# A minibinder series against a bacterial DUF3303 protein

A proline at the start of a short helix marks the binding site on the target, a bacterial DUF3303 domain-containing protein. Beside it lie a nonpolar patch, the edge of a β-sheet and a pair of glutamates. A 94-residue minibinder covers this surface with its first strand and second helix.

Target sequence: MLSQRKKQASMKFHISYEFAPESRNEIQAQFKETGGLPGEGVTMIGRYHAIEGLTGFILAESDDPIAIGKWMQEWTHSISFEIVPVVDDAGIAEVIG

Starting binder sequence: SEEIELYFVTPLSEKDLSDEEIREIGDALVEEYFGDEPGVSVTLELLPNRVVDNLVFPDSEDDDHNRRLVLAFFAFARSLRRALRRAIRRKRAQ

The predicted pose of the binder on its target:
Amino acid sequence: MLSQRKKQASMKFHISYEFAPESRNEIQAQFKETGGLPGEGVTMIGRYHAIEGLTGFILAESDDPIAIGKWMQEWTHSISFEIVPVVDDAGIAEVIG
Amino acid sequence: SEEIELYFVTPLSEKDLSDEEIREIGDALVEEYFGDEPGVSVTLELLPNRVVDNLVFPDSEDDDHNRRLVLAFFAFARSLRRALRRAIRRKRAQ
């Protein structure tokens, strides 16, 4: 039955990033200036930077993948991203059935 | 505006793969993910130290359609990055 959904679903995204060493100063300056914060419609659950300073990952939540893309686009001049929708244990249980 | 436009970047130089190798891989993936999508443009720009893949499509009143295209682009960009890196590893193993 189409009305069996109990609540509004949001999507979680695992977002990994990397950039070349030559871009580090530009990226660090932009990060200090902006905080690297998401725009409207996106919640950053957490962000973890590799200690070497060239890679990291973010867990984010949104029901609007365009908002995710626009957020990443502020950085795509220098940063390479992989954006993957993910689920937790409860979500994977629904997939398996 | 009336269009949605997104970009992704993959670090890559001509020392890693030739332009022809990159075009072959990229064009095949564009056809796979977007070959049946009218009005959608996915292009690759080859720069000296990176590949830029660009999605452009009209912003429609169908939000679900727009979302599906963007999610497909995320998957495409990931597949492209992985395919290019796999091709580099194969060349280095020779």
């Amino acid at each position: 039955m189409l009305s069996q959904r109990k609540k509004q679903a949001s999507m979680k995204f695992h977002i990994s990033y990397e950039f070349a060493p030559e871009s580090r100063n530009e990226i660090q300056a932009q990060f200090k200036e902006t905080g690297g914060l998401p725009g409207e419609g996106v919640t950053m659950i957490g962000r973890y930077h590799a200690i070497e300073g060239l890679t990291g990952f973010i867990l984010a939540e949104s029901d609007d993948p365009i908002a995710i893309g626009k957020w990443m686009q502020e950085w795509t001049h220098s940063i390479s991203f992989e954006i993957v929708p993910v689920v937790d244990d409860a979500g994977i249980a629904e997939v398996i059935g | 505006s009336e269009e949605i436009e997104l970009y992704f970047v993959t670090p890559l130089s001509e020392k890693d793969l030739s332009d022809e190798e990159i075009r072959e891989i990229g064009d095949a993936l564009v056809e796979e993910y977007f070959g049946d999508e009218p009005g959608v443009s996915v292009t690759l720009e080859l720069l000296p130290n990176r590949v830029v893949d660009n999605l452009v499509f009209p912003d429609s009143e169908d939000d679900d359609h727009n979302r599906r295209l963007v999610l497909a682009f995320f998957a495409f960009a990931r597949s492209l990055r992985r395919a290019l890196r796999r091709a580099i590893r194969r060349k280095r193993a020779q």

All structures and outcomes here are computed predictions, not laboratory measurements. Each design adds one mutation to the template, meaning the best binder so far, and is compared with it.

In the starting model, the binder's R67, V70, L71 and F74 surround the target's proline, P65. Farther along the same helix, R78, R81, R82 and R85 face the target's E18 and E82. The binder's strand crosses the target's helix and forms backbone hydrogen bonds to target residues Q73 and S80.

## The contact face of the binder's helix

For the V70F variant, binding to the target probably deteriorates sharply. The template's valine rests against the target's P65 and I66, whereas the variant cannot be placed on the target with confidence. A phenyl ring may be too large for the space between the two helices.

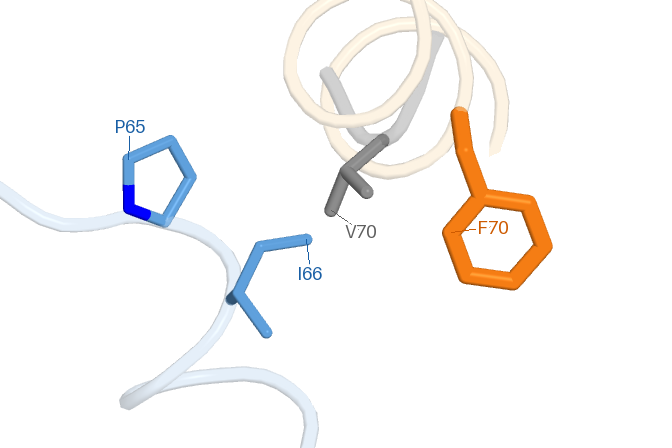
V70F beside target residues P65 and I66, with the old side chain in gray, the new one in orange and the target's residues in blue. Here and below, any dashes link polar atoms that lie close in one sampled model; the discussion ignores those that don't recur across predictions.

With L71K, the binder likely ranks far below the template. Leucine touches the target's M11, F13 and P65, but lysine keeps only the proline contact. The cost plausibly comes from losing that packing while bringing a charge to a nonpolar patch.

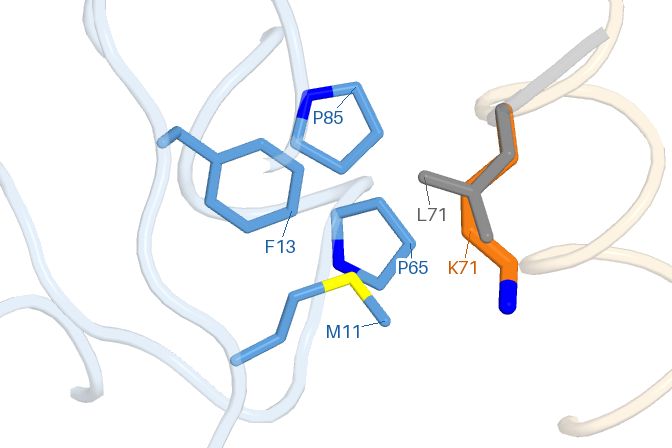
L71K with target residues M11, F13, P65 and P85.

Modeling suggests that, upon R78Y, the binder loses much of its affinity. Arginine lies against the target's E82 and V84 and forms a salt bridge with the glutamate. The tyrosine design has no reliable bound arrangement to inspect, but a rigid, neutral ring may be a poor substitute for a flexible cation beside this acidic residue.

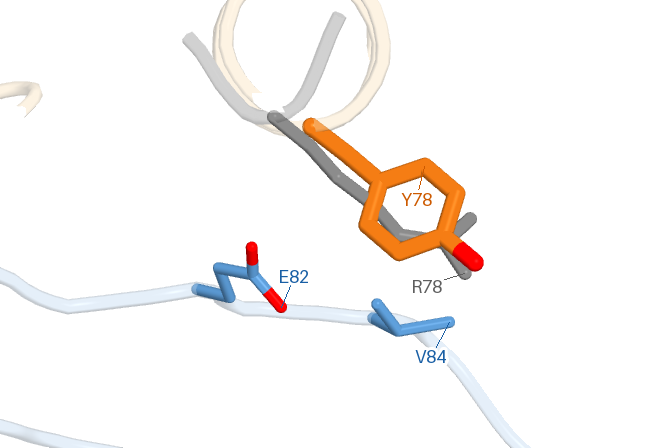
R78Y with target residues E82 and V84.

The V70G variant is predicted to be a far worse binder than the template. Glycine removes the side chain that meets the target's P65 and I66, and it also tends to destabilize helices. The binder's placement is again uncertain. Taken with V70F, this suggests that the position needs a nonpolar group of modest size.

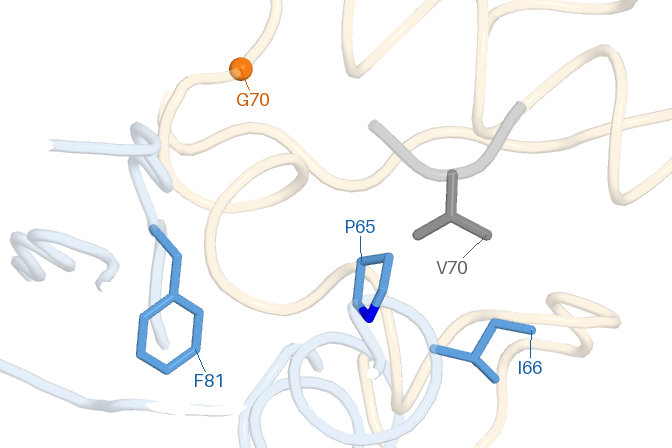
V70G, with the variant laid onto the template's pose, beside target residues P65, I66 and F81.

For the R67K variant, binding probably improves. Like arginine, lysine donates a hydrogen bond to the backbone of the target's D63 and touches P65, and it adds contact with the target's D64. Its slimmer tip may settle more closely against this acidic loop while preserving the positive charge. This design becomes the template.

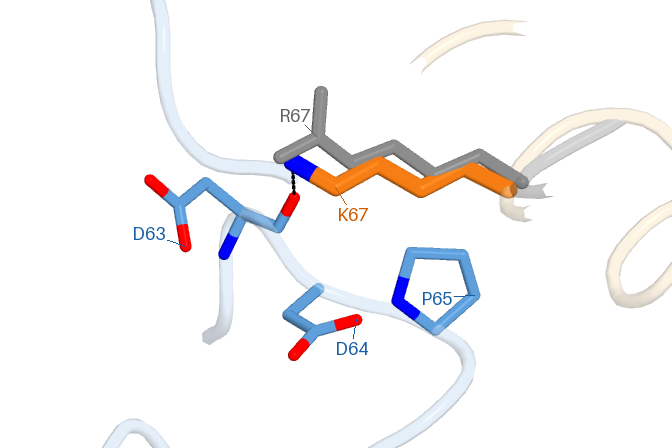
R67K with target residues D63, D64 and P65.

## The binder's strand and the nonpolar center

With Y7N, the binder likely ranks above the template. Tyrosine leans on the target's Q73 and T76, whereas asparagine hydrogen-bonds to both and keeps the backbone bond to Q73. The binder's V9 and P11 also gain packing against the target's S80 relative to the template. A small amide appears to suit this polar end of the target's helix, and Y7N is carried forward with R67K.

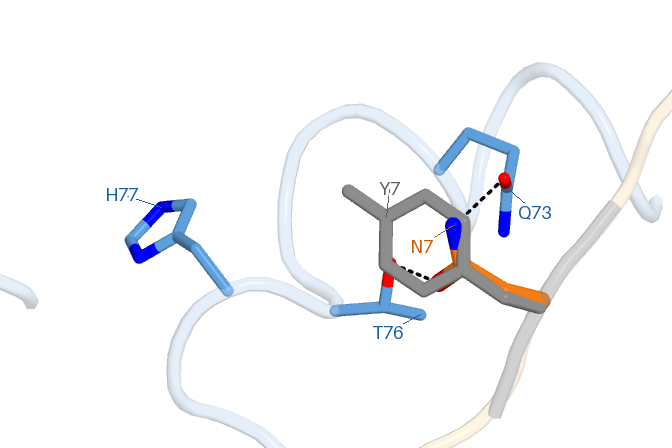
Y7N with target residues Q73, T76 and H77.

Modeling suggests that F8Y costs the binder a great deal of affinity. Both rings contact the target's F81 and I83, and tyrosine adds hydrogen bonds to the target backbone at F81, E82 and I83. Meanwhile, the binder's R81 loses its packing against E82. The new bonds may not repay the cost of stripping water from a hydroxyl and fitting it into a tight site.

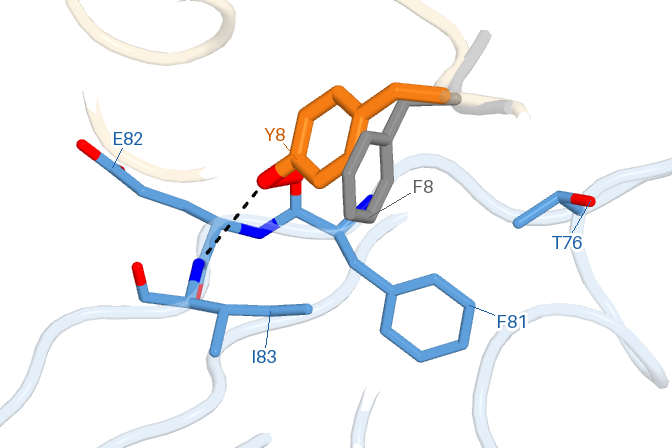
F8Y with target residues T76, F81, E82 and I83.

The T10I variant is expected to be about as good a binder as the template. Threonine and isoleucine each only graze the target's S80, although the binder's neighboring V9 picks up contact with the target's T76. The side chain at this strand position probably contributes little to the interface, and the mutation is not kept.

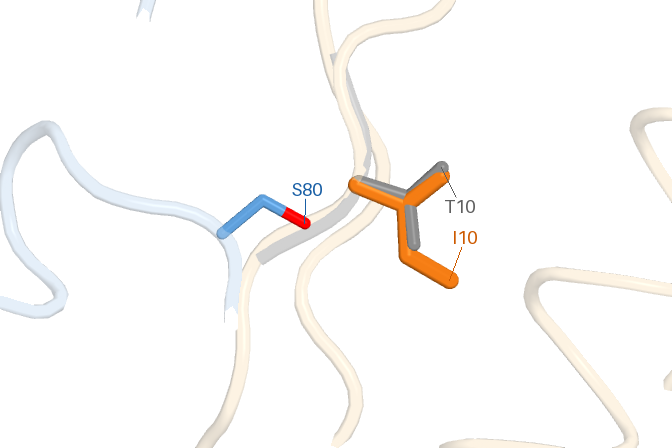
T10I with target residue S80.

For the F74Q variant, binding probably weakens greatly. From the binder's helix, phenylalanine reaches the target's F13, P65, I68, G69 and I83, while glutamine reaches only I83. The binder's R78 gains a hydrogen bond to the I83 backbone but loses its salt bridge to the target's E82, and the binder's R81 loses its bridge to E18. The ring seems to fill the space between the target's helix and sheet in a way that a polar amide cannot.

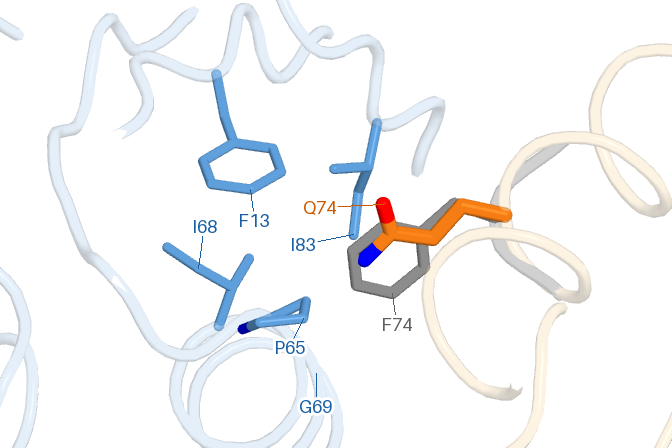
F74Q with target residues F13, P65, I68, G69 and I83.

With F8R, the binder likely ranks below the template. Arginine only brushes the target's F81 and I83, where phenylalanine sits firmly. Along the binder's strand, N7 loses a hydrogen bond to the target's Q73, and V9 shifts its packing from the target's S80 to T76. A charged side chain is presumably ill suited to this hydrophobic spot.

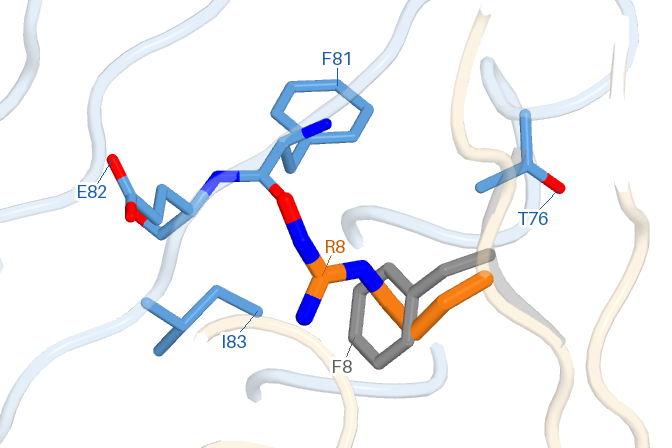
F8R with target residues T76, F81, E82 and I83.

## The charged rim

Modeling suggests that, upon R85K, the binder gains affinity. Either residue forms a salt bridge from the binder's helix to the target's E18. Elsewhere, the binder's N7 exchanges its hydrogen bonds to the target's Q73 for simple packing. These contacts do not explain the gain. R85K joins R67K and Y7N in the template.

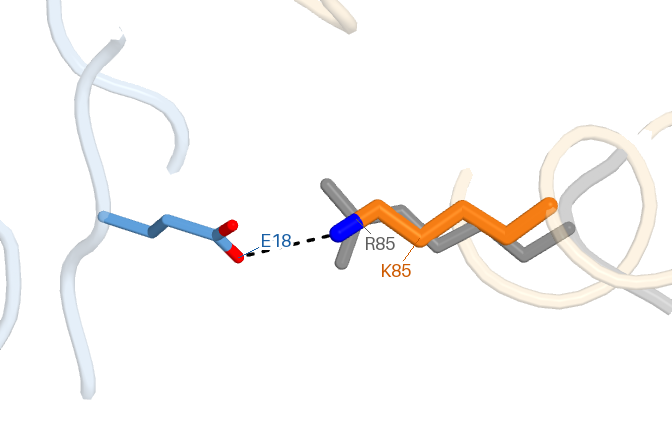
R85K with target residue E18.

The E5R variant is predicted to bind about as well as the template. In the current template, this strand glutamate makes only glancing contact with the target's K70 and Q73. Arginine skims Q73 alone, and the binder's N7 loses its packing on that residue. Tolerance of a charge reversal suggests a side chain that mostly faces solvent. The template keeps E5.

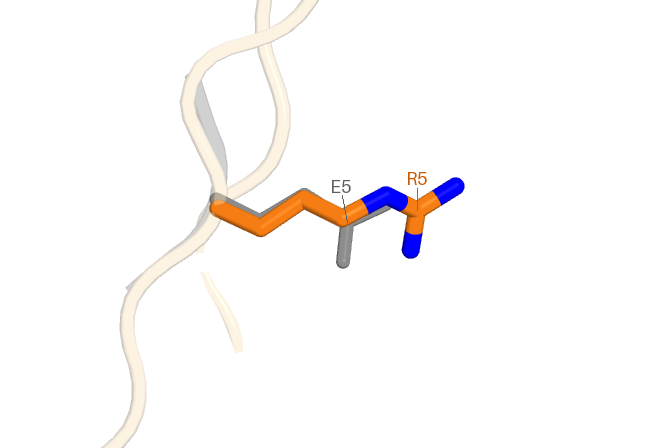
E5R, with no target residue close enough to be drawn.

For the K85Y variant, binding probably remains much the same. Lysine's salt bridge to the target's E18 disappears, and tyrosine finds no lasting contact in its place. The bridge therefore appears dispensable, which also cautions against crediting it for lysine's advantage over arginine. K85 stays in the template.

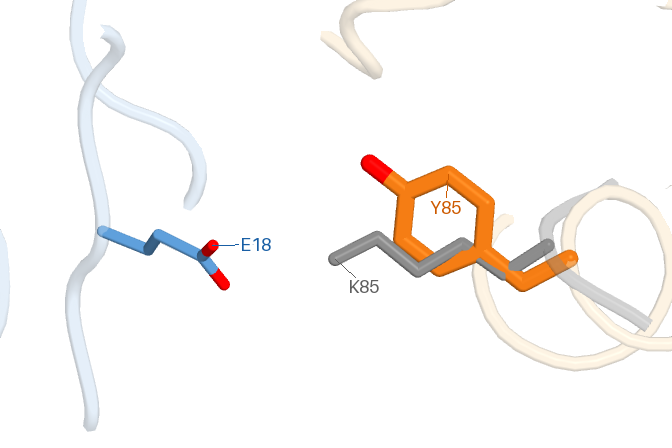
K85Y with target residue E18.

## Along the target's sheet edge and adjoining loop

With F8K, the binder likely ranks far below the template. Lysine touches the target's F81 and hydrogen-bonds to its backbone, but gives up phenylalanine's contact with I83. The binder's R82 and K85 also lose their salt bridges to the target's E82 and E18, respectively. As with tyrosine and arginine, a polar group seems unwelcome where the plain ring sits.

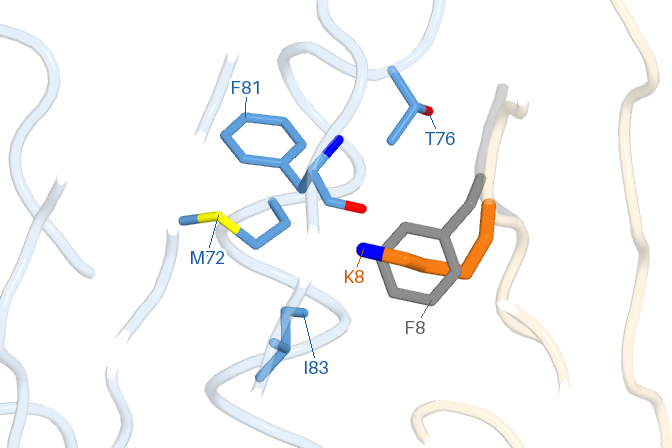
F8K with target residues M72, T76, F81 and I83.

Modeling suggests that, upon V9N, the binder roughly retains its affinity. Valine rests on the target's T76, whereas asparagine hydrogen-bonds to the target backbone at T76 and I79 and lies against S80. Both keep the backbone bond to S80, and in the variant the binder's N7 regains its hydrogen bonds to the target's Q73. The polar gains may simply offset the lost packing and the cost of shedding water. The template is unchanged.

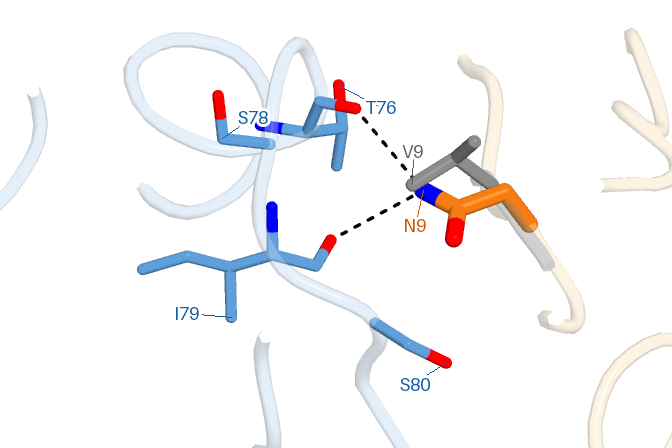
V9N with target residues T76, S78, I79 and S80.

The F74I variant is predicted to be a worse binder than the template. Isoleucine keeps the contact with the target's I83 but falls short of F13, P65, I68 and G69. Glutamine loses the same contacts, so nonpolar character alone appears insufficient, and the reach and flat shape of the ring probably matter too.

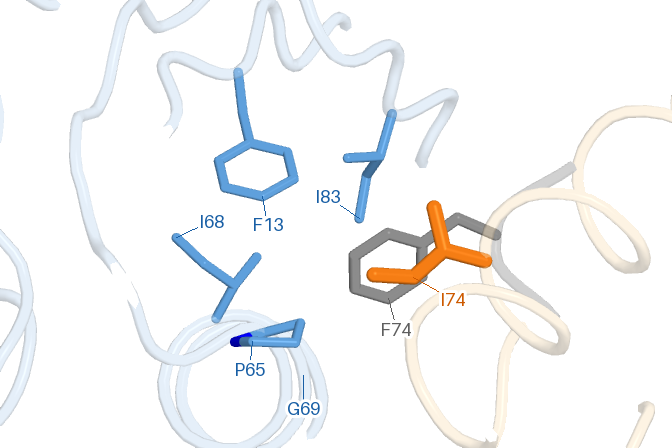
F74I with target residues F13, P65, I68, G69 and I83.

For the N7Y variant, which restores the starting residue, binding probably deteriorates. Asparagine in the template touches the target's Q73 and hydrogen-bonds to T76. Tyrosine does both, adding a backbone bond to Q73 and packing against T76, while the binder's E5 gains a backbone bond to the target's K70. The added contacts do not account for the decline, but the result agrees with Y7N in favoring asparagine.

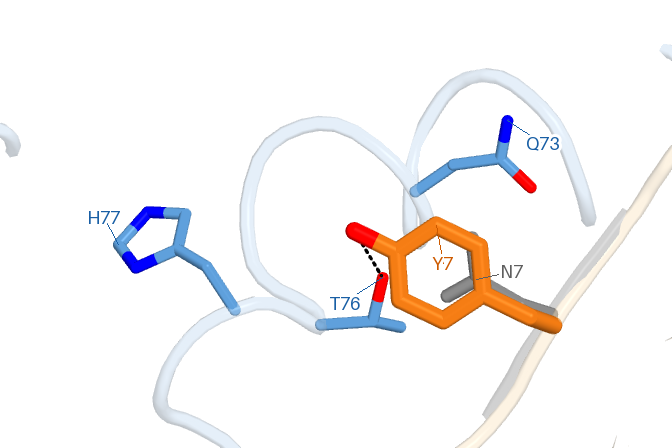
N7Y with target residues Q73, T76 and H77.

With R78K, the binder likely ranks alongside the template. Arginine in this template lies against the target's E82 and V84 without its earlier salt bridge. Lysine makes the same contacts, though the binder's N7 loses its packing on the target's Q73. Set against R78Y, this suggests that either long, flexible cation serves here. The template keeps R78.

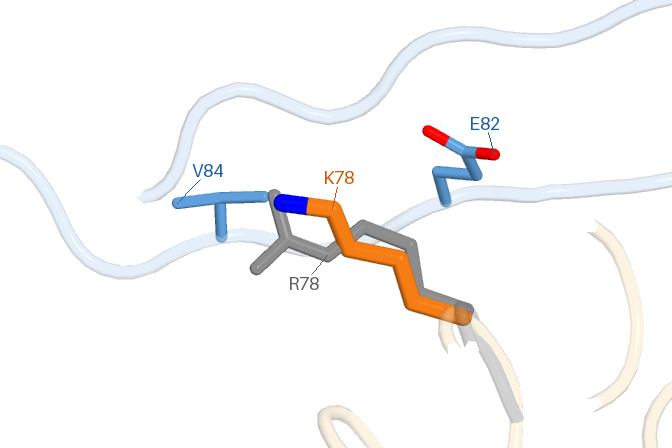
R78K with target residues E82 and V84.

## The whole interface

The best design of the series carries Y7N, R67K and R85K. It ranks far above the starting design in predicted binding, and its interface is modeled with confidence.

Final binder sequence: SEEIELNFVTPLSEKDLSDEEIREIGDALVEEYFGDEPGVSVTLELLPNRVVDNLVFPDSEDDDHNKRLVLAFFAFARSLRRALKRAIRRKRAQ

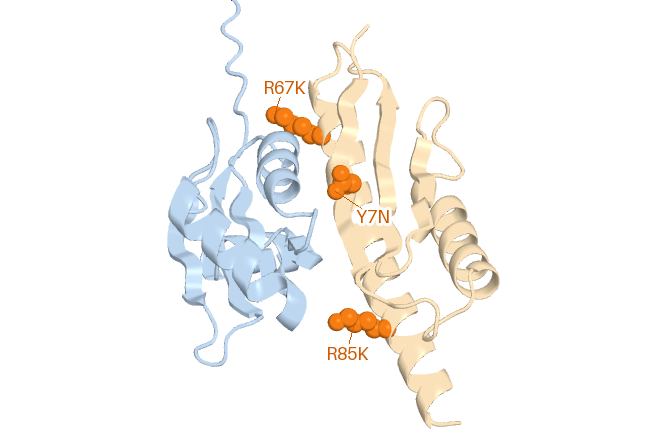
The whole final complex, with the target in pale blue, the binder in pale orange and the side chains that differ from the start as orange spheres.

Against this target, the predictions favor a closely fitted nonpolar center. The binder's F74 spans the target's helix and sheet, F8 covers the target's F81 and I83, L71 meets its M11, F13 and P65, and V70 fits against its P65 and I66. Every tested replacement at these positions lowers predicted binding. The changes to avoid are polar or charged groups at binder positions 8, 71 and 74, a smaller aliphatic residue at 74, and either a bulky ring or glycine at 70.

Around that center, the predictions favor lysine over arginine at binder position 67, beside the target's acidic loop, and asparagine over tyrosine at position 7. Position 78 accepts arginine or lysine but not tyrosine. At position 85, lysine ranks above arginine, although tyrosine does about as well as lysine without a salt bridge. Binder positions 5, 9 and 10 tolerate the mutations tried, while I4, L6, P11, R81 and R82 contact the target but are untested. Extra hydrogen bonds alone are no guide to a higher rank, and the predictions favor keeping the nonpolar fit intact while adjusting the polar residues around it.